# Side-chain substitutions in a minibinder against bacterial DnaJ

The site on the bacterial molecular chaperone DnaJ posed a problem of mixed chemistry. Its helices displayed aliphatic and aromatic side chains beside polar and charged ones, so a binder had to cover greasy surface while accommodating groups that prefer water. The starting design was a 67-residue minibinder with three helices.

Target sequence: MLVNKTLHHAYGTEQASTTDNNELKVPKSDNPLIWPVLSLLQSTNQSWKVHHLASELQAKGLMYNLDPLPEKDLFKRNFLLMNALYELQDILIPKQWLQVKAMEIQIFRIIPANADVQHICDGALRDYYLDWANYDASVNVIQEMLESFWSSYQEYIGVNTQLMHQGHALTVFELDDTATDKDIRKQWRKLALKWHPDREQGNAERFREVCEAWQTLRN

Starting binder: MSDELIAEILASMALQFLASKHGSGHPLSEDEIFDIIEDLVDDDDDDDDFELDFVLILAYARRLRRR

In silico complex, binder last:
Amino acid sequence: MLVNKTLHHAYGTEQASTTDNNELKVPKSDNPLIWPVLSLLQSTNQSWKVHHLASELQAKGLMYNLDPLPEKDLFKRNFLLMNALYELQDILIPKQWLQVKAMEIQIFRIIPANADVQHICDGALRDYYLDWANYDASVNVIQEMLESFWSSYQEYIGVNTQLMHQGHALTVFELDDTATDKDIRKQWRKLALKWHPDREQGNAERFREVCEAWQTLRN
Amino acid sequence: MSDELIAEILASMALQFLASKHGSGHPLSEDEIFDIIEDLVDDDDDDDDFELDFVLILAYARRLRRR
């Protein structure tokens, strides 16, 4: 069953007709990505990354805009792809197992020698994406997820929670007190990427200092 | 919702965002991902909520570091 009119409008109601045994062989939803994703997964024996699947679907003209708000559109497009993967997982059992990991998506044939492969499953993530109540998340919900992630990430890298003095924070950003909010955001992006600890030229201590200055300047 | 679940959802979104901006049909290497992010940072686009996109990009980079 389709979740909303925007999804129905963007993709239509086109589904492959199959001979099946009612609901046991048919997806529980009218997610239009289910069969295209299966076709992609079956086209090669190689594992897939989630962004690789998204890129192929986009190249085929199957990734439509689902919301006028960019953050909601991205959330819905991601939900639709991940839901399709978990719906396929249910469809392919018991003969095949679809492993769903963001960087390693692959179909396995179930045989006695690999019967325990199914225990490798993130149940919480699966439950989340199979629950269509999560599809049309409000902007507030999405913002809360981002703020929660940001707080957790700052704690993980050891950012000091005591706010830096604004004058010092501007100095860290190489800006003066005439800098606009736009100047500050542009510099944040530039410095955060420059010093990112996962880059070869990155530096964890400098990155933390940039993050600490950003806490003060982001208002 | 747990911190791990949030991170997984945001990481998946970040990867798909990068793929949509690059427009290519091939898998992205770690180096290509950073190159795309660098190009996005240089783009002076005031109309998009780039804070959302940048936080998602950092979520992805954090996951790569943990691997």
């Amino acid at each position: 069953m389709l979740v909303n009119k925007t999804l129905h409008h963007a993709y239509g109601t086109e589904q492959a007709s199959t001979t099946d045994n009612n609901e046991l062989k048919v997806p529980k939803s009218d997610n239009p990505l289910i069969w295209p994703v299966l076709s992609l997964l079956q086209s090669t024996n190689q594992s897939w990354k989630v962004h690789h699947l998204a890129s192929e679907l986009q190249a085929k003209g199957l990734m439509y805009n689902l919301d006028p708000l960019p953050e909601k559109d991205l959330f819905k497009r991601n939900f639709l792809l991940m839901n399709a993967l978990y719906e396929l997982q249910d469809i392919l059992i018991p003969k095949q197992w679809l492993q769903v990991k963001a960087m390693e998506i692959q179909i396995f044939r179930i045989i006695p020698a690999n019967a325990d492969v199914q225990h490798i499953c993130d149940g919480a993530l699966r439950d989340y994406y199979l629950d269509w109540a999560n599809y049309d998340a409000s902007v507030n919900v999405i913002q809360e997820m981002l703020e929660s992630f940001w707080s957790s990430y700052q704690e993980y890298i050891g950012v000091n929670t005591q706010l830096m003095h604004q004058g010092h924070a501007l100095t860290v950003f190489e800006l003066d007190d005439t800098a606009t909010d736009k100047d500050i955001r542009k510099q944040w992006r530039k410095l955060a990427l420059k010093w990112h600890p996962d880059r070869e030229q990155g530096n964890a201590e400098r990155f933390r200092e940039v993050c600490e200055a950003w806490q003060t300047l982001r208002n | 919702m747990s911190d791990e679940l949030i991170a997984e959802i945001l990481a998946s979104m970040a990867l798909q965002f990068l793929a949509s901006k690059h427009g290519s049909g091939h898998p992205l290497s770690e180096d290509e991902i950073f190159d795309i992010i660098e190009d996005l940072v240089d783009d002076d686009d005031d109309d998009d909520d780039f804070e959302l996109d940048f936080v998602l990009i950092l979520a992805y980079a954090r996951r790569l570091r943990r691997r």

None of these binders was made or assayed; all structures and binding effects are predictions. Target residues are labelled as such, and all others belong to the binder.

## Variant 1: S20->H, L28->E, I37->W, L52->H

These substitutions were predicted to be harmless, ranking about level with the start. Loop residue 28 exchanged its contacts with target H51 for a salt bridge to target K49 and a hydrogen bond to target H52. W37 reached target H196 and H52 met target L146, but loop contacts from S24 and P27 disappeared. Gains and losses may have cancelled, and the start remained the running best.

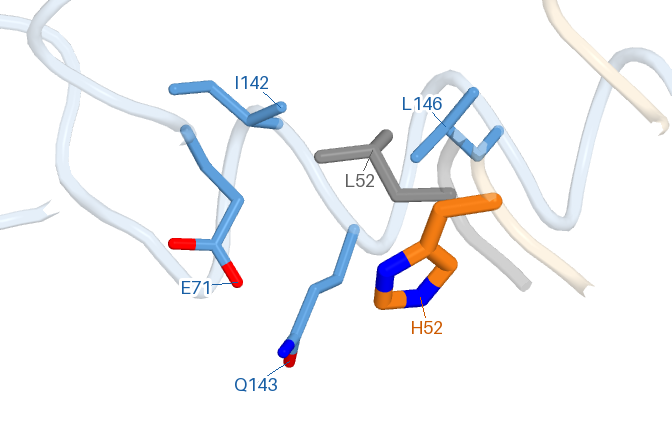
L52->H is shown with target E71, I142, Q143 and L146, with the old side chain gray, the new one orange and target residues blue. In every panel, a dashed line is a polar contact in that particular model; the description keeps to bonds found in a majority of the models.

## Variant 2: F17->L, V41->I, D44->E, F50->E

The ranking hardly moved, and the set was not kept. L17 in helix 1 still lay against target L74, and I41 in helix 2 against target R189 and L193, as might be expected of exchanges between hydrophobic residues. Positions 44 and 50 only grazed the target before and after.

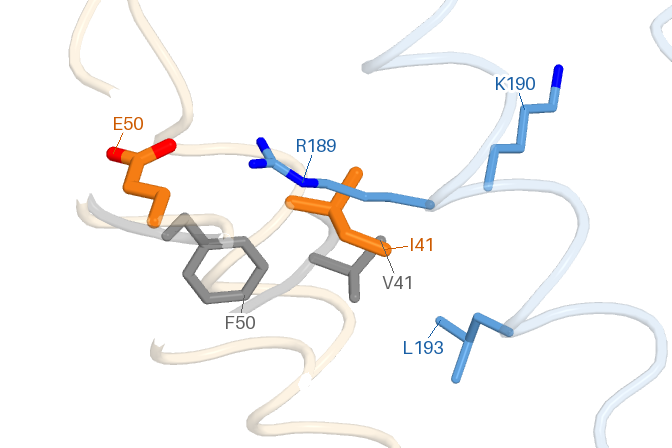
V41->I and F50->E are shown with target R189, K190 and L193.

## Variant 3: L10->E, A19->Q, E51->I, A61->Y

This variant ranked far worse than the start. L10 in helix 1 had nestled among target M145, L146 and F149. Glutamate hydrogen-bonded to the backbone of target L146 but lost the aromatic contact, and the binder shifted. Placing a carboxylate in a greasy patch was probably costly, although it was not tested alone. Q19 added a contact with target S55, while I51 and Y61 made little or none.

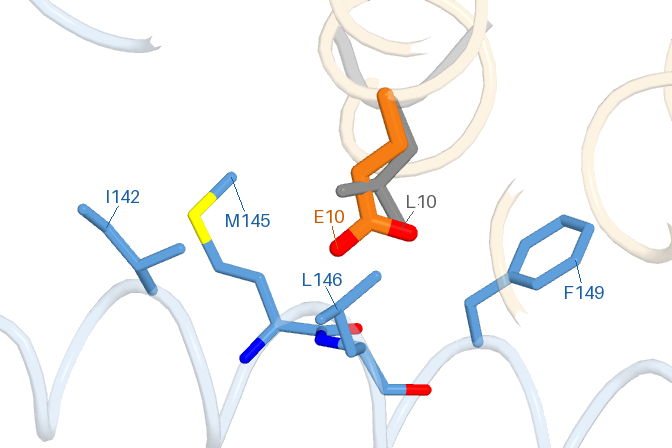
L10->E is shown with target I142, M145, L146 and F149.

## Variant 4: L10->A, E38->H, V41->L, L52->K

The combination was predicted to be very harmful. A10 touched target F149 but no longer reached target M145 or L146. In helix 2, H38 lost the salt bridge that glutamate had made with target R199. Either loss could have mattered, whereas L41 preserved the old contacts and K52 made no lasting ones.

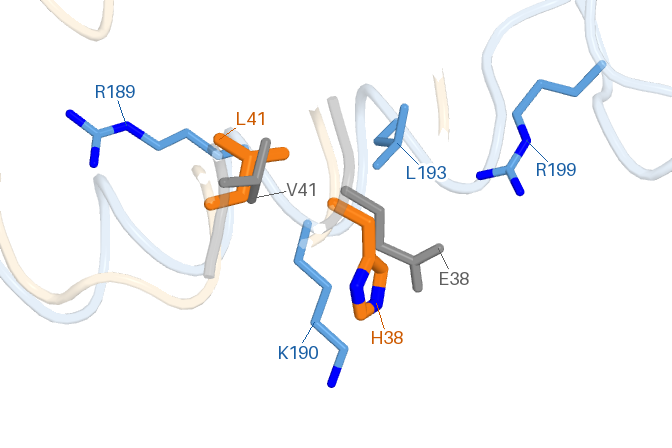
V41->L and E38->H are shown with target R189, K190, L193 and R199.

## Variant 5: S12->R, F17->Y, S20->Q, A61->L

Predicted to be harmless but no better, this set left the start in place. Along helix 1, the long R12 reached target M82, A102 and L125, Y17 stayed on target L74, and Q20 hydrogen-bonded to target R77. L61 found no stable partner, and S24 lost its hydrogen bond to target S55. The contacts did not explain why the additions brought no benefit.

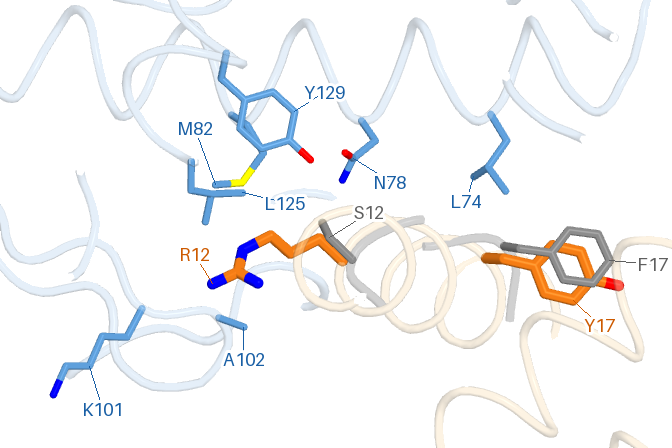
S12->R and F17->Y are shown with target L74, N78, M82, A102 and L125.

## Variant 6: L10->Y, Q16->D, I37->L, L52->M

The design ranked worse than the start. Y10 formed hydrogen bonds to the target backbone but left target F149. Further along helix 1, Q16 had lain against target V50, A54 and N78, hydrogen-bonding to the last; the shorter, charged D16 kept only the packing against target N78. These losses apparently outweighed gains such as M52 meeting target L146.

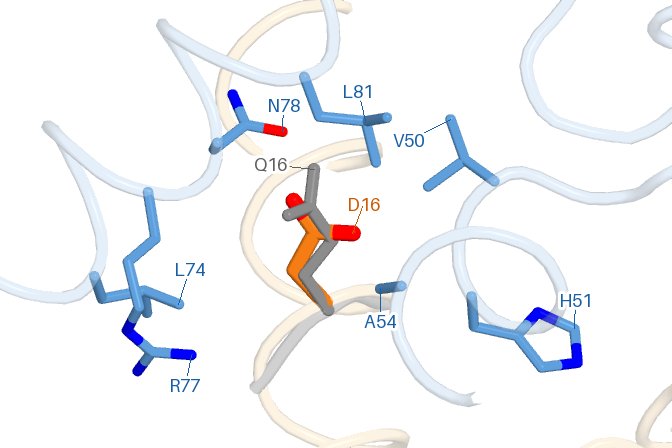
Q16->D is shown with target V50, A54, L74, N78 and L81.

## Variant 7: L15->I, A19->I, E51->Y, F54->I

Together these were predicted to be harmful. I15 kept target H51 but lost target V50, and neighboring Q16 lost both its contact with target A54 and its hydrogen bond to target N78. Two beta-branched residues, bulky close to the backbone, may have fitted this stretch of helix 1 poorly. Y51 and I54 in helix 3 did not engage the target.

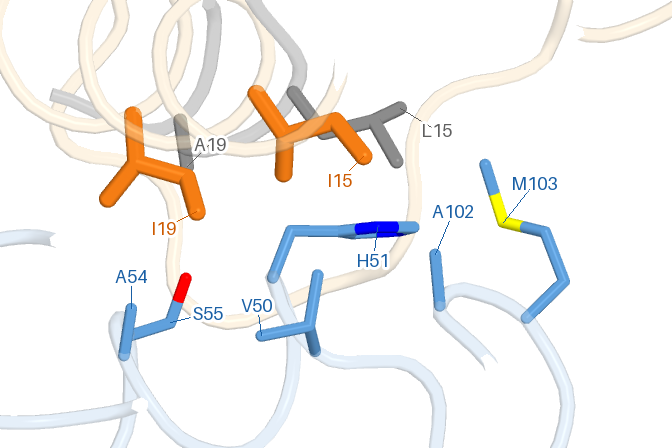
L15->I and A19->I are shown with target V50, H51, A54 and S55.

## Variant 8: A19->L, S20->N, A61->E, R65->K

This set ranked worse than the start. L19 extended from target H51 to target S55, while S24 lost its backbone hydrogen bond to that serine. N20 only brushed the surface, and positions 61 and 65 stayed free of persistent contacts. No clear cause emerged from these changes.

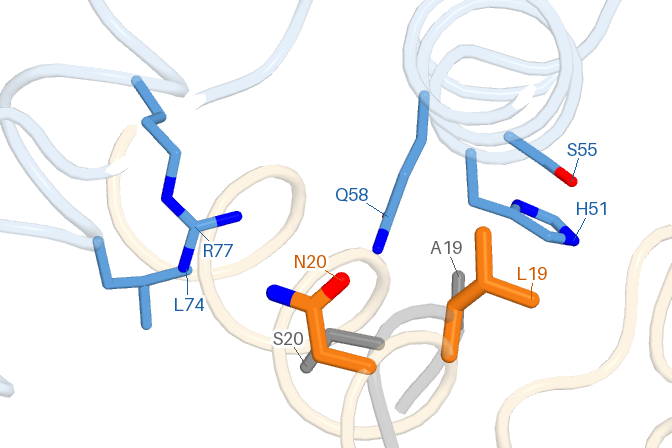
A19->L and S20->N are shown with target H51, S55, Q58, L74 and R77.

## Variant 9: I6->L, Q16->I, V41->Q, F50->W

The variant ranked about even with the start, which remained the running best. I16 gave up the hydrogen bond to target N78 and the contact with target A54, but reached the hydrophobic target L74 and L81. L6 added target S148 and F149. Meanwhile Q41 lost target L193 and W50 settled on nothing, possibly offsetting the gains in helix 1.

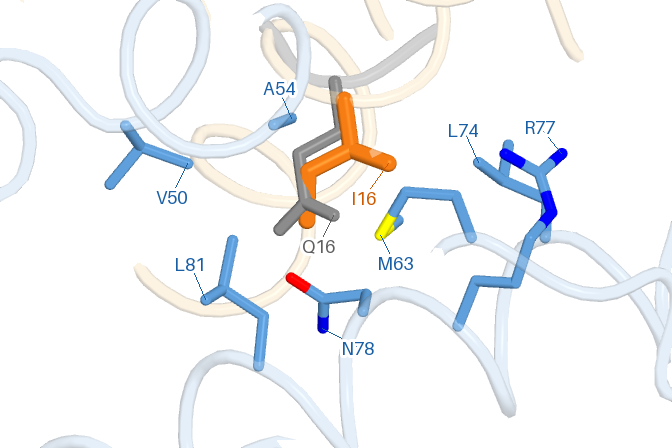
Q16->I is shown with target V50, A54, L74, N78 and L81.

## Variant 10: Q16->I, D49->L, F54->I, A61->I

This design ranked far better and became the running best, carrying all four substitutions forward. I16 again traded a hydrogen bond for packing against target L74 and L81, this time retaining target A54. Helix 3 also engaged: L49 lay against target R189, I61 met target F149, I54 grazed target L146, and the unchanged F50 reached target I142.

Broader hydrophobic burial was the likely reason. No single substitution could take the credit, since Q16->I and F54->I had each appeared earlier in sets that brought no improvement.

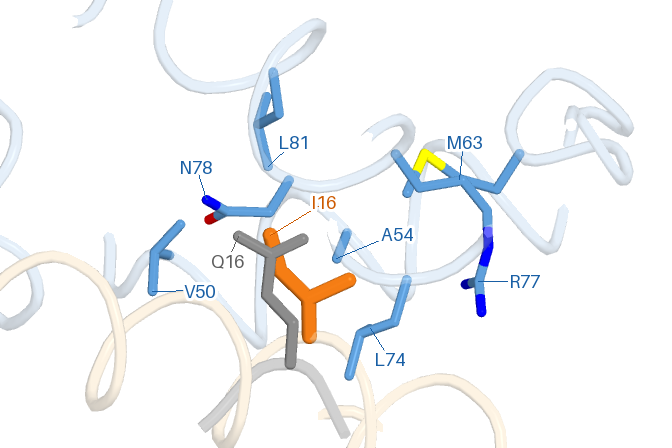
Q16->I is shown with target V50, A54, M63, L74, N78 and L81.

## Variant 11: L5->I, L10->A, S20->W, L28->Y

Against the new running best, these substitutions were predicted to be very harmful. A10 again lost target M145 and L146, and the binder moved on the site. I5 kept its partners, W20 gained target L74 and R77, and Y28 rested on target H51. Added bulk elsewhere seemingly could not make up for the gap at position 10.

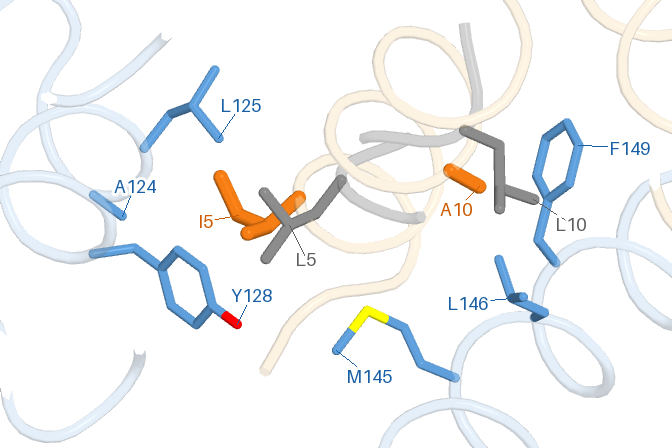
L5->I and L10->A are shown with target A124, L125, M145, L146 and F149.

## Variant 12: L5->A, E8->Q, E51->D, I54->F

The result ranked far worse than variant 10. L5, near the beginning of helix 1, had covered target A124 and L125, whereas alanine scarcely reached the latter. Q8 kept its contact and D51 remained peripheral. The restored F54 lost a light touch on target L146, and L49 and L52 came off target R189. Looser packing in either helix could have contributed.

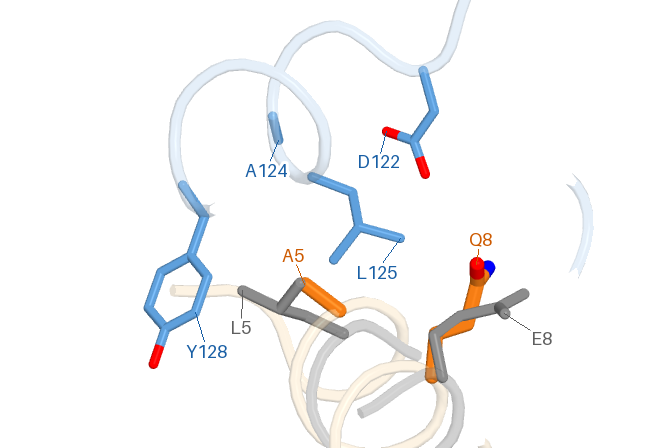
L5->A and E8->Q are shown with target D122, A124, L125 and Y128.

## Variant 13: E8->A, L28->V, F50->V, I61->E

A strongly harmful effect was predicted for this set. F50 had spanned target E71, L74, I142 and L146, and the smaller valine held none of them. E61 lost target F149, and D53 lost its salt bridge to target R189. Because A8 still touched target L125 and V28 met target H51, the damage probably lay in helix 3.

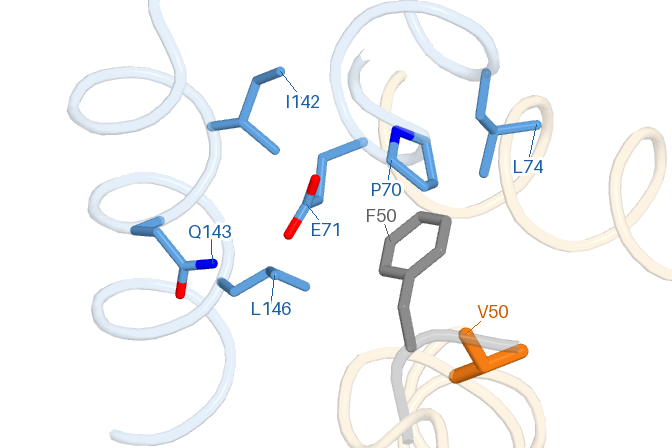
F50->V is shown with target P70, E71, L74, I142 and L146.

## Variant 14: L10->E, I16->V, L56->E, Y60->F

This variant ranked far worse than the running best. E10 lost target M145, and the smaller V16 lost target V50, A54 and L81. L56 had sat among target W150, R189, A192 and L193, but glutamate turned to target W188. Without its hydroxyl, residue 60 lost the hydrogen bond to the backbone of target A192. Charge at two hydrophobic positions was a plausible cause, though inseparable from the other losses.

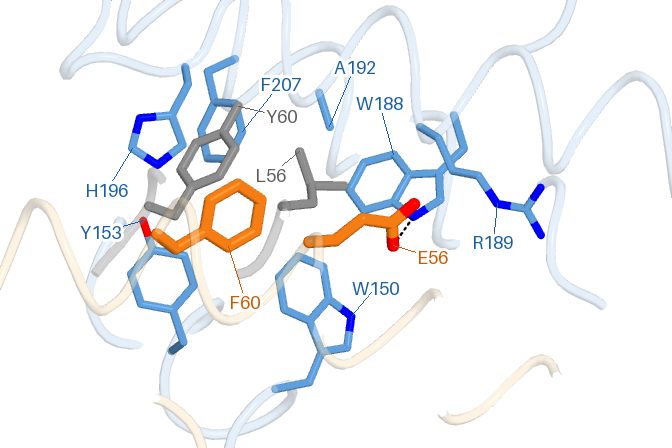
Y60->F and L56->E are shown with target W150, Y153, W188, A192 and H196.

## Variant 15: I16->T, F34->H, D44->G, L56->Y

These changes were predicted to be very harmful, so variant 10 stayed the running best. T16 restored a hydrogen bond to target N78 but lost target V50, A54 and L81. F34 in helix 2 had covered target L193, H196, D198 and R199, none of which histidine retained. G44 removed a loop salt bridge to target K186, and the larger Y56 rearranged its contacts. Lost nonpolar packing probably accounted for part of the decline.

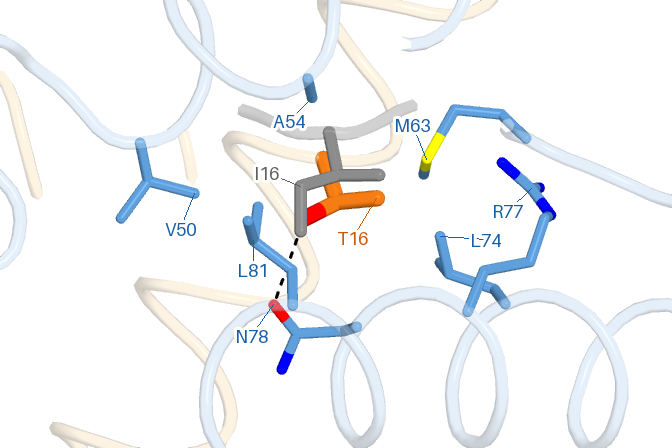
I16->T is shown with target V50, A54, L74, N78 and L81.

## Variant 16: A7->I, H26->K, V41->I, E51->Y

The set was predicted to be helpful and became the running best. I7 reached target F149, which alanine had not. I41 added target L193 to its contact with target K190, Y51 settled against target P70 and L74, and K26 remained marginal. Extra hydrophobic coverage was the likely benefit, but V41->I and E51->Y had appeared before in sets that did not help, so their value may have depended on context.

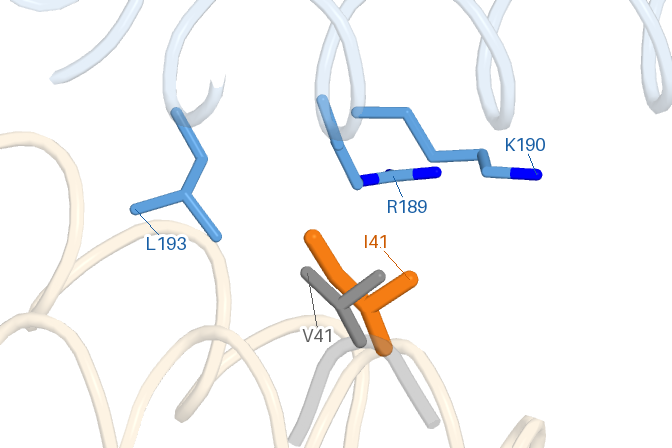
V41->I is shown with target R189, K190 and L193.

## The final design

Variant 16 was the best overall and ranked far better than the start, with a confidently predicted interface. It carried A7->I, Q16->I, H26->K, V41->I, D49->L, E51->Y, F54->I and A61->I.

Final binder: MSDELIIEILASMALIFLASKHGSGKPLSEDEIFDIIEDLIDDDDDDDLFYLDIVLILAYIRRLRRR

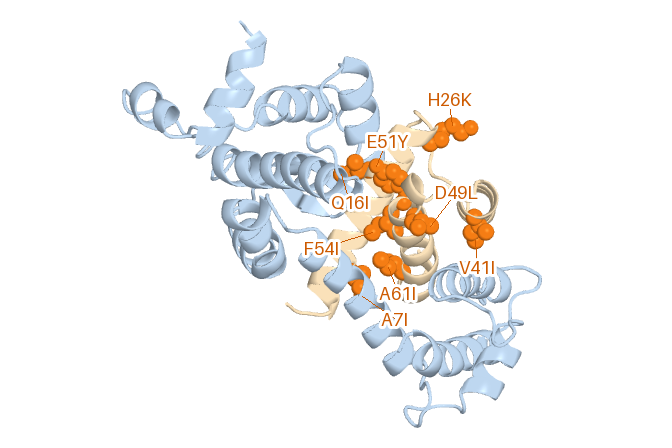
The final complex is shown with the target pale blue, the binder pale orange and side chains that differ from the start as orange spheres.

## What this target wants from a binder

The predictions favored broad hydrophobic packing, although grouped substitutions made each positional preference an inference. In helix 1, they favored leucine at 10 against target M145, L146 and F149, and isoleucine at 16 against target V50, L74 and L81, supported by sizeable aliphatic residues at 5 and 7. In helix 2, F34 and an aliphatic residue at 41 covered target L193.

In helix 3, the favored pattern placed aromatics at 50 and 51 near target P70 and L74, L56 and Y60 against target W150 and A192, and isoleucine at 61 on target F149. The acidic E38, D44 and D53 paired with target R199, K186 and R189, respectively.

Designs ranked worse when they shrank residues 5, 10 or 50, put a short side chain at 16, replaced F34 with histidine, or introduced a carboxylate at 10, 16, 56 or 61. New hydrogen bonds did not rescue those designs, and additional contacts alone did not guarantee better predicted binding.